Side-chain replacements in a minibinder against a putative pre-16S rRNA nuclease

The target was a putative pre-16S rRNA nuclease from Bacteria candidate phyla: MSRILGIDYGDRHVGVAISDPNQTIASARETIVYQARVVLFEALEDIIAEEEIEEVVVGLPLSMLGEDTAQTERTRVFASQLEDEYGLTVHLEDERLTSLQAAGALRDDPSAHDLDVDAHAAQAILQGFLDRKMAHL

The starting design was a 73-residue minibinder: SREEIARKIAFLERKAAELENSKDPRDRRLYRQARFRLKLARFLQAEFDPANPARNERKIAWLRKFIRRAFGQ

Co-folded model of the target and the binder:
């Protein structure tokens, strides 16, 4: 099976996680820091080629009431661009249903301030997706 | 093989040229997808390592599948 990429999309930082080839375990991979969208997409292209990616999971930041916010809309546009530009299979993972509290705990850990917090948020998003996929067999 | 990569590059160059000037939104998407696959094929051609045939075959198999998903070839 191909590896699945997990993405925590943000305006200046994008967290990236990756699955194992059996699509069971997510690992933090890196954070892409960018000021222009072309820089972001060039970095993603390199990761897609290196890891032989066919599927991507993007965290969808809905409000507590399940409503779109400005960030939700930007995330949907980003996901559409991945599908349109690259022909990848893109899944939107509802962040209200993931273990983002675990990612938040890493962000609050003083010993983890040098860790890639955005990459670990992407890991939590991807792990939640993989766990639900395995539950459906 | 290097020959399969060269054939894929030629195919993608033809598809990109066919789509380049179309204003149809579907063709604009396919053009971008052809250009991306062309970039990957050229990268794989440059990275082809005769000393590592397993890596080459894995990359070629992935590229073949990825092209087929977009263009049926």
């Amino acid at each position: 099976m191909s590896r699945i990429l997990g993405i925590d999309y943000g305006d200046r930082h994008v967290g990236v996680a990756i699955s194992d080839p059996n699509q069971t375990i997510a690992s933090a991979r890196e954070t892409i820091v960018y000021q222009a969208r072309v820089v972001l997409f060039e970095a993603l292209e390199d990761i897609i080629a290196e890891e032989e990616i066919e599927e991507v999971v993007v965290g969808l930041p809905l409000s507590m009431l399940g409503e779109d916010t400005a960030q939700t809309e930007r995330t949907r546009v980003f996901a559409s661009q991945l599908e349109d530009e690259y022909g990848l299979t893109v899944h939107l993972e509802d962040e209200r249903l993931t273990s983002l509290q675990a990612a938040g705990a890493l962000r609050d850990d003083p010993s983890a301030h040098d860790l890639d917090v955005d990459a670990h948020a992407a890991q939590a998003i991807l792990q939640g997706f993989l766990d639900r996929k395995m539950a459906h067999l | 093989s290097r020959e399969e990569i060269a054939r894929k590059i030629a195919f993608l160059e033809r598809k990109a040229a066919e789509l380049e000037n179309s204003k149809d939104p579907r063709d604009r998407r396919l053009y971008r997808q052809a250009r991306f696959r062309l970039k990957l094929a050229r990268f794989l051609q440059a990275e082809f390592d005769p000393a590592n045939p397993a890596r080459n075959e894995r990359k070629i198999a992935w590229l073949r599948k990825f092209i087929r998903r977009a263009f049926g070839q």

The site was an acidic surface formed by two stretches of the target, Glu45 to Glu54 and Glu83 to Thr89, each running from a helix into a loop. Among its carboxylates lay the more hydrophobic Ile48, Ala49, Tyr86 and Leu88. The binder faced this surface with its second and third helices.

All structures and binding effects described here were computed, not measured. Each trial was compared with the parent, meaning the best design up to that point.

Trial 1 made F36V+L40V in the binder's second helix. Phe36 had rested against target Glu45, Ile48 and Tyr86, and Leu40 against target Ala49. Predicted affinity decreased sharply, and the variant could not be placed reliably on the target. Valine is shorter than either residue and less suited to a helix, so lost packing is a plausible cause, though the two replacements cannot be judged separately.

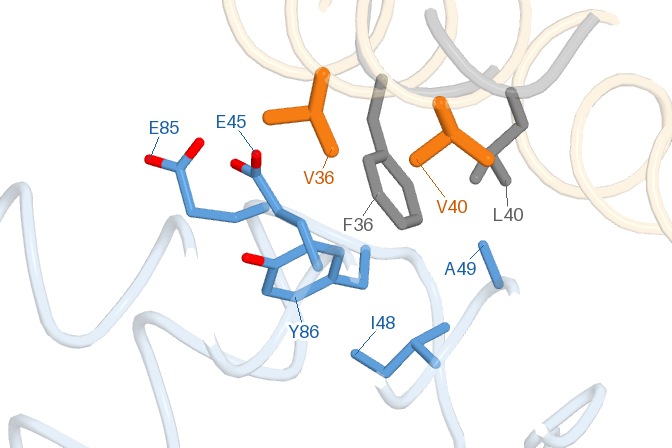
F36V+L40V near target Glu45, Ile48, Ala49 and Tyr86, with old side chains in gray, new ones in orange and target residues in blue. These views use one predicted model apiece and draw its polar contacts as dashes; the text counts only contacts that most of the models share.

Trial 2 combined R29L+R58G. Arg29, in the second helix, had touched target Asp84, while Arg58, in the third, had lain against target Glu52 and formed a salt bridge with it. The pair was inferior by the score, and its binding pose was uncertain. Removing two positive charges probably reduced attraction to the acidic site, and glycine may also have loosened the helix.

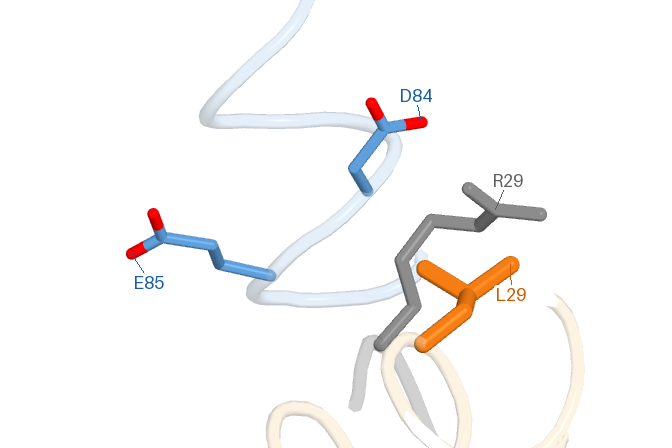
R29L with target Asp84 and Glu85.

Trial 3 tested K59S in the third helix. Lys59 had hydrogen-bonded to the backbone of target Ala49 and Glu50, besides packing and pairing its charge with target Glu52. The predicted effect was strongly negative, with no dependable model of the complex. A lysine amine suits the exposed carbonyls at the end of a target helix, and serine presumably lacked both the reach and the charge to stand in.

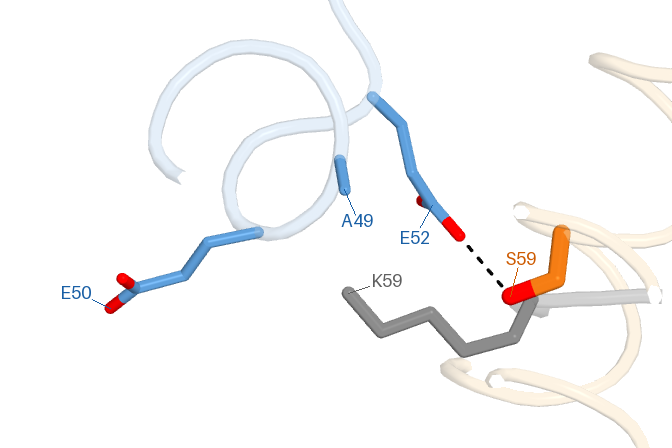
K59S beside target Ala49, Glu50 and Glu52.

Trial 4 introduced K39W+F66Y. Lys39, in the second helix, had formed a salt bridge with target Glu45, and Phe66, in the third, had leaned on target Leu88. The combination was expected to hurt considerably. Its new contacts could not be assigned with confidence. Tryptophan cannot keep a salt bridge, and tyrosine brings a hydroxyl to a nonpolar contact, so either could have contributed.

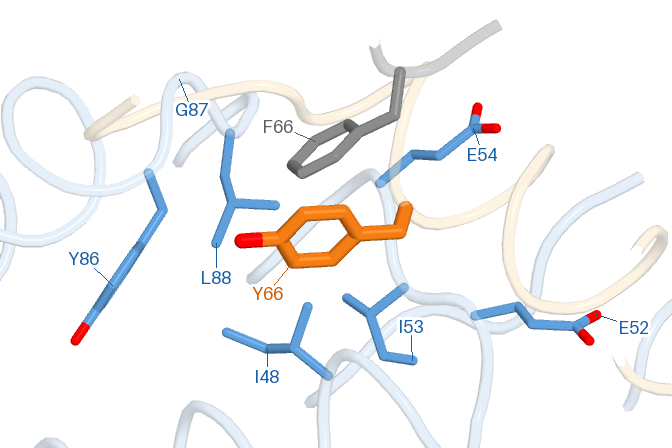
F66Y laid onto the parent's pose, among target residues including Ile48, Ile53, Glu54 and Leu88.

In trial 5, R58Y alone replaced the binder arginine paired with target Glu52. Predicted affinity decreased, and no trustworthy pose emerged. Tyrosine offers bulk and a hydrogen-bonding group but no positive charge, which suggested that charge was a useful part of Arg58.

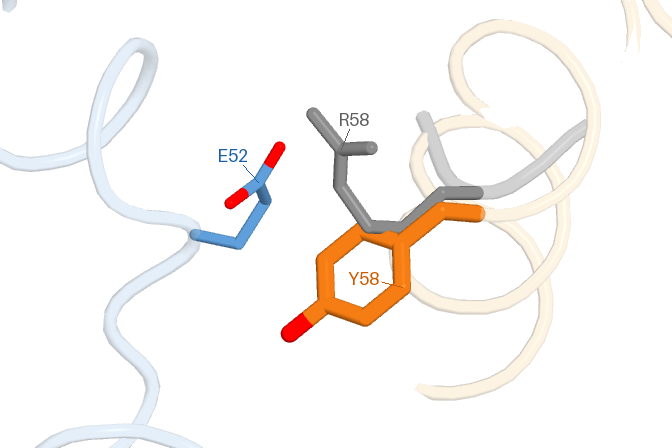
R58Y next to target Glu52.

Trial 6 made L40E, changing the binder leucine that covered target Ala49. The variant was far inferior by the score, and its position on the target was unresolved. Glutamate probably cost twice here, removing a hydrophobic contact and bringing a negative charge toward a surface already rich in them.

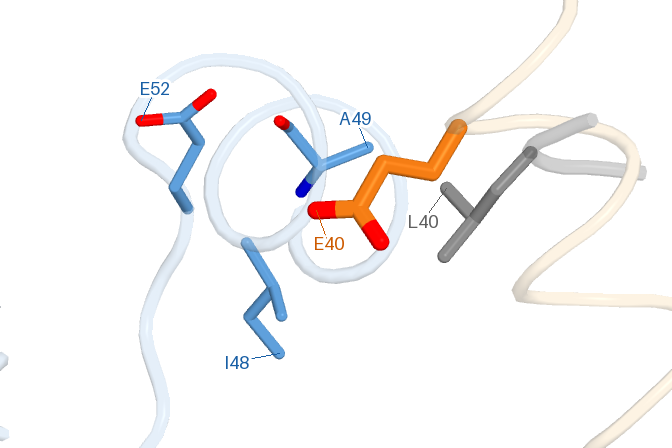
L40E with target Ile48, Ala49 and Glu52.

Trial 7 applied F36K+F66E to two binder rings, the first of which had contacted target Glu45, Ile48 and Tyr86, and the second target Leu88. Predicted affinity decreased greatly, leaving no reliable pose to inspect. These positions faced the hydrophobic part of the site, where charged groups would likely give up water for little return, even a lysine on an acidic target.

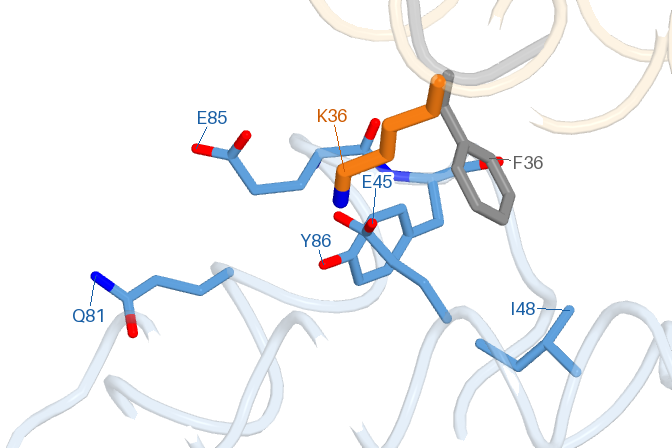
F36K superimposed on the parent's pose, with target Glu45, Ile48, Gln81, Glu85 and Tyr86.

Trial 8 tested L63M at a third-helix position that had made no consistent contact with the target. The predicted effect was negative, and the bound arrangement was uncertain. The interface contacts did not explain this result, although altered packing within the binder is one possibility.

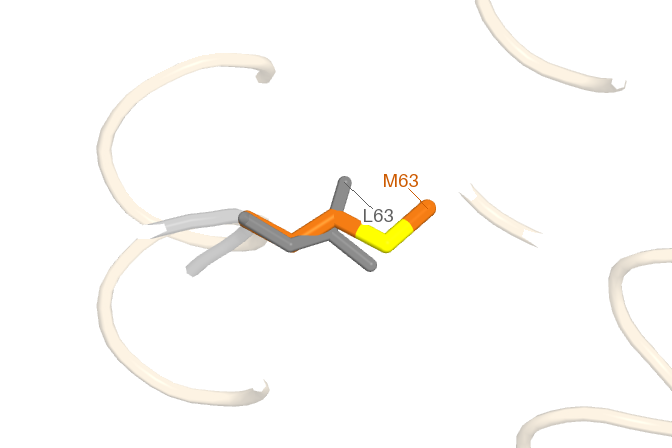
L63M, with no target residue near enough to be drawn.

Trial 9 made K39E+F66L, at the binder lysine bridged to target Glu45 and the ring touching target Leu88. These replacements were expected to hurt badly, and the complex could not be modelled with confidence. Glu39 would probably repel its former partner, while leucine might fill the space beside target Leu88 less fully. Their individual shares remained unknown.

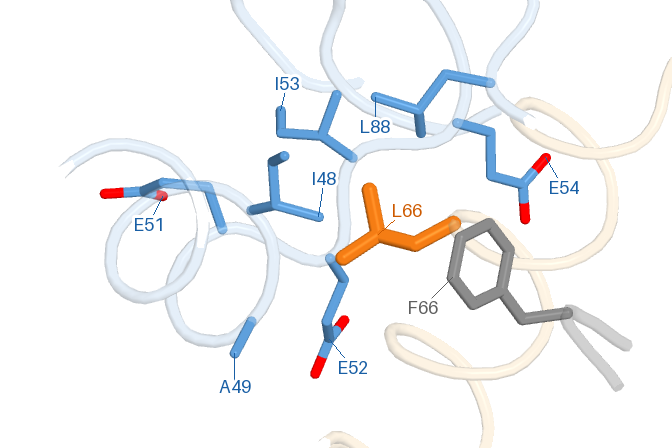
F66L overlaid on the parent's pose, near target Ile48, Ile53, Glu54 and Leu88.

Trial 10 placed F43R in the second helix, where Phe43 had made no lasting target contact. Predicted affinity increased greatly. Arg43 packed against target Asp46 and Ala49 and formed a salt bridge with Asp46, while binder Trp62 gained a hydrogen bond to the backbone of target Ile53. The long cationic side chain apparently reached an unused carboxylate and may have helped seat the neighboring helix too. This variant became the parent.

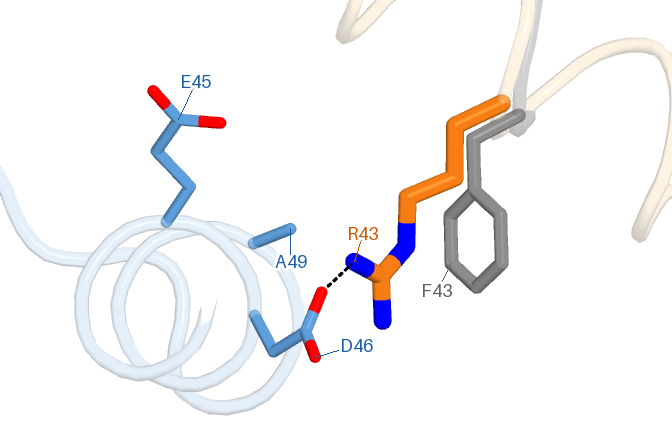
F43R beside target Glu45, Asp46 and Ala49.

Trial 11 made R43Y, exchanging the arginine that now engaged target Asp46 and Ala49. The predicted effect was large and negative. Tyr43 found no stable partner on the target, and the bond from binder Trp62 to target Ile53 disappeared. Tyrosine thus behaved much like the original phenylalanine, supporting the idea that this position benefited from charge and reach.

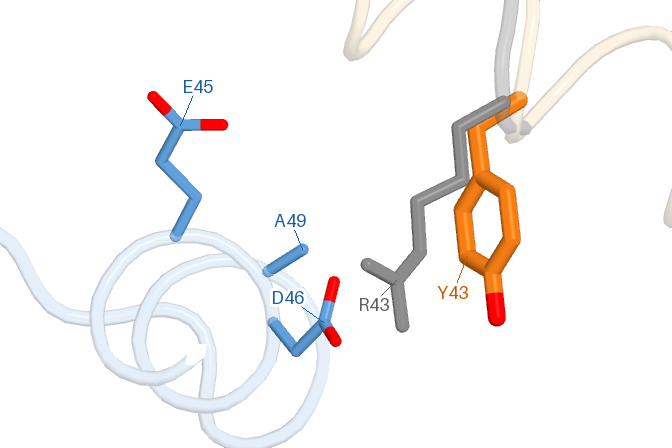
R43Y beside target Glu45, Asp46 and Ala49.

Trial 12 paired R32Q+R37K in the second helix. Arg32 had formed a salt bridge with target Glu85, and Arg37 a hydrogen bond to the backbone of target Tyr86. Predicted affinity was essentially unchanged, and the parent was kept. Gln32 still lay against Glu85, Lys37 preserved the backbone bond, and binder Phe66 picked up contact with target Gly87. The salt bridge at binder position 32 therefore seemed dispensable, unless the other changes offset its loss.

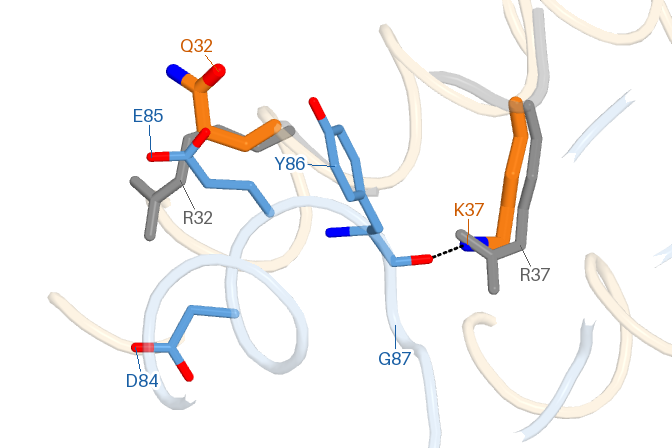
R32Q+R37K with target Asp84, Glu85, Tyr86 and Gly87.

Trial 13 introduced R58I+K65M in the third helix, where Arg58 and Lys65 had packed and formed salt bridges with target Glu52 and Glu54, respectively. By the score, the variant was markedly inferior. Ile58 and Met65 only grazed those glutamates. Nonpolar side chains apparently could not replace charge pairing along this acidic loop.

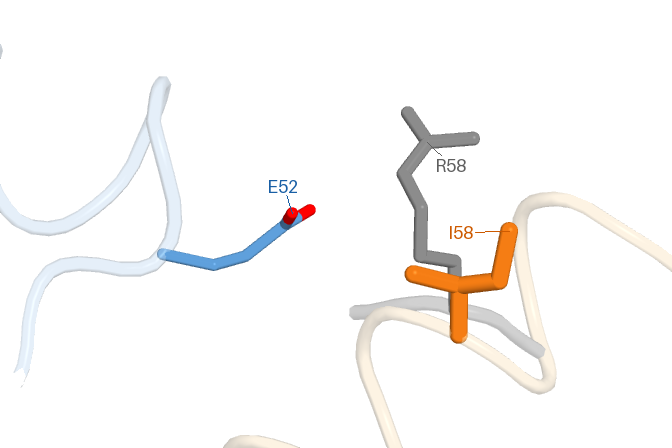
R58I next to target Glu52.

Trial 14 made K65R+R69K in the same helix. Lys65 had packed and paired with target Glu54, while Arg69 had hydrogen-bonded to that residue's backbone and to target Thr89. The swap was expected to help, and it was carried forward in the new parent alongside Arg43. Arg65 kept the salt bridge. Lys69 gave up the backbone bond but retained the bond to Thr89 and packed against target Leu88. Binder Arg32 and Lys59 also gained packing with target Glu85 and Glu52, respectively. Since net charge stayed the same, a better fit was the likely reason, though neither replacement could take the credit alone.

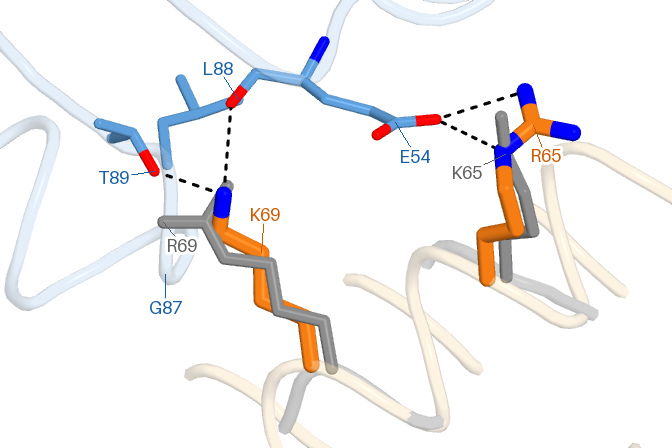
K65R+R69K with target Glu54, Gly87, Leu88 and Thr89.

In trial 15, K69Y replaced the binder lysine touching target Leu88 and Thr89. Predicted affinity decreased steeply. Tyr69 still hydrogen-bonded to Thr89 but no longer packed against Leu88. That bond alone was evidently not enough, and the flexibility and positive charge shared by lysine and arginine may have mattered as well.

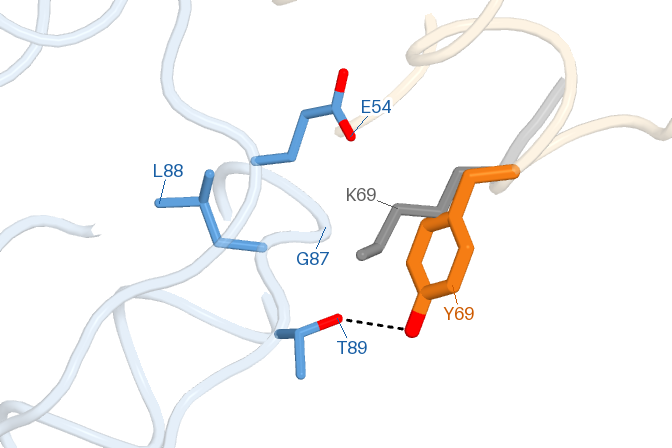
K69Y with target Glu54, Gly87, Leu88 and Thr89.

Trial 16 combined R43E+R65K. Arg43 had bridged to target Asp46 and touched target Ala49, and Arg65 had bridged to target Glu54. The predicted effect was strongly negative. Lys65 packed against Glu54 and kept the salt bridge, but Glu43 made no persistent contact, and binder Trp62 lost its bond to target Ile53. Charge reversal opposite Asp46 was the likelier cause, given trial 11, although this pair did not isolate it.

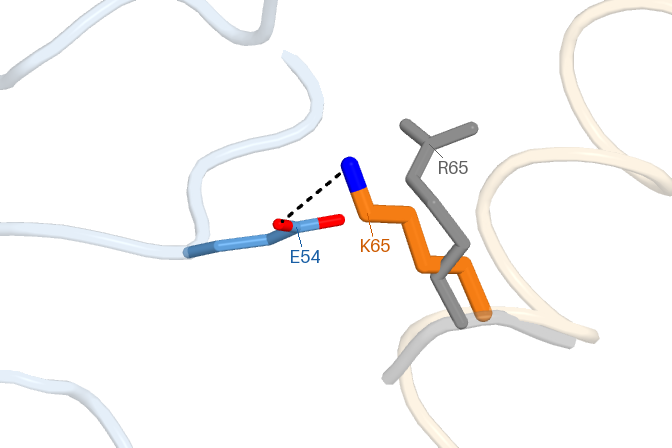
R65K next to target Glu54.

Trial 17 tested K59I, at the binder lysine that held target Glu52 and the backbone of target Ala49 and Glu50. It was expected to hurt substantially. Ile59 merely brushed Glu52, with the salt bridge and backbone bonds gone. Since a small polar residue and a hydrophobic one had both fared poorly here, the amine on its long tether was probably the important feature.

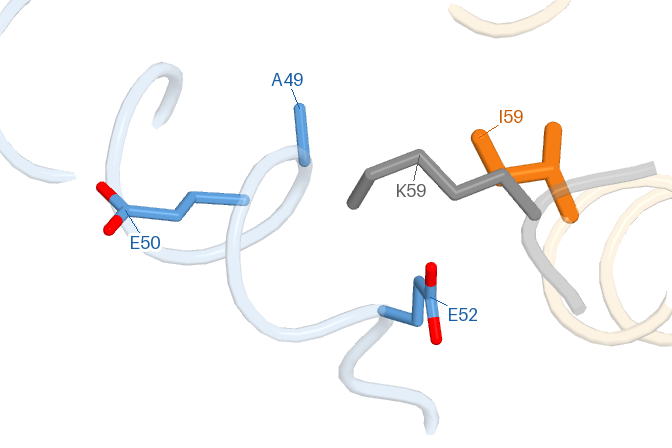
K59I beside target Ala49, Glu50 and Glu52.

Trial 18 made R58W, again at the binder arginine paired with target Glu52. The result was far inferior by the score. Trp58 made only marginal contact with Glu52, and binder Lys69 lost its hydrogen bond to target Thr89. As with the other replacements of Arg58, the missing charge was a likely cause, and the more distant loss hinted at a shift along the third helix.

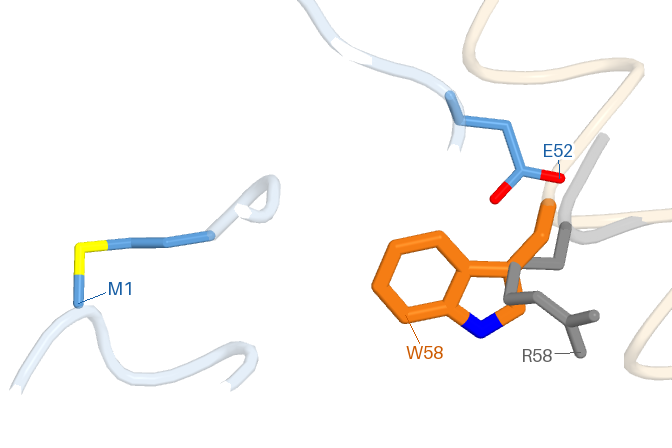
R58W with target Met1 and Glu52.

The best design overall came from trial 14, carried F43R+K65R+R69K, and was far superior to the start by the score, with a confidently predicted interface: SREEIARKIAFLERKAAELENSKDPRDRRLYRQARFRLKLARRLQAEFDPANPARNERKIAWLRRFIRKAFGQ

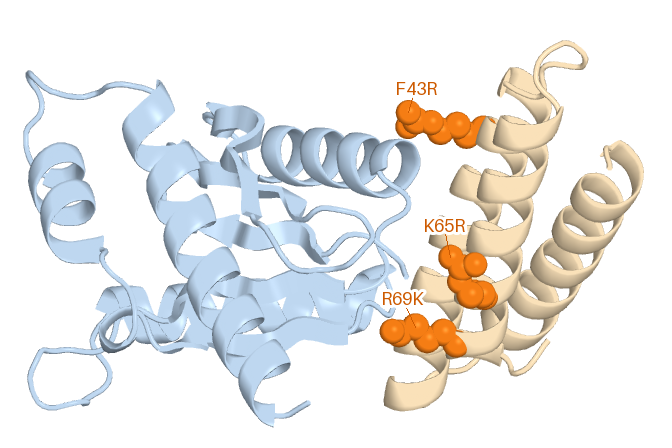
The whole final complex, with the target in pale blue, the binder in pale orange and the side chains changed by F43R+K65R+R69K as orange spheres.

Taken together, the predictions favored a hydrophobic center bordered by long, positively charged side chains. In the center, binder Phe36 covered target Ile48 and Tyr86, Leu40 covered target Ala49, and Phe66 met target Leu88, although the two phenylalanines were only ever changed alongside another residue. Binder Trp62 and Gln33 added packing and hydrogen bonds to the target backbone, but neither was varied.

Around that center, the clearest preferences were for binder Arg43 opposite target Asp46, Arg58 opposite target Glu52, and Lys59 reaching both that glutamate and the end of the adjacent target helix. Binder Arg65 and Lys69 were favored as a pair against target Glu54, Leu88 and Thr89. Binder Lys39 opposite target Glu45 also looked worth keeping, on the evidence of paired replacements, whereas binder positions 32 and 37 accepted glutamine and lysine together. The predictions argued against shrinking or charging the hydrophobic center, placing acidic residues opposite the target's carboxylates, and trading the basic side chains at binder positions 43, 58, 59 and 69 for uncharged ones, even large aromatics.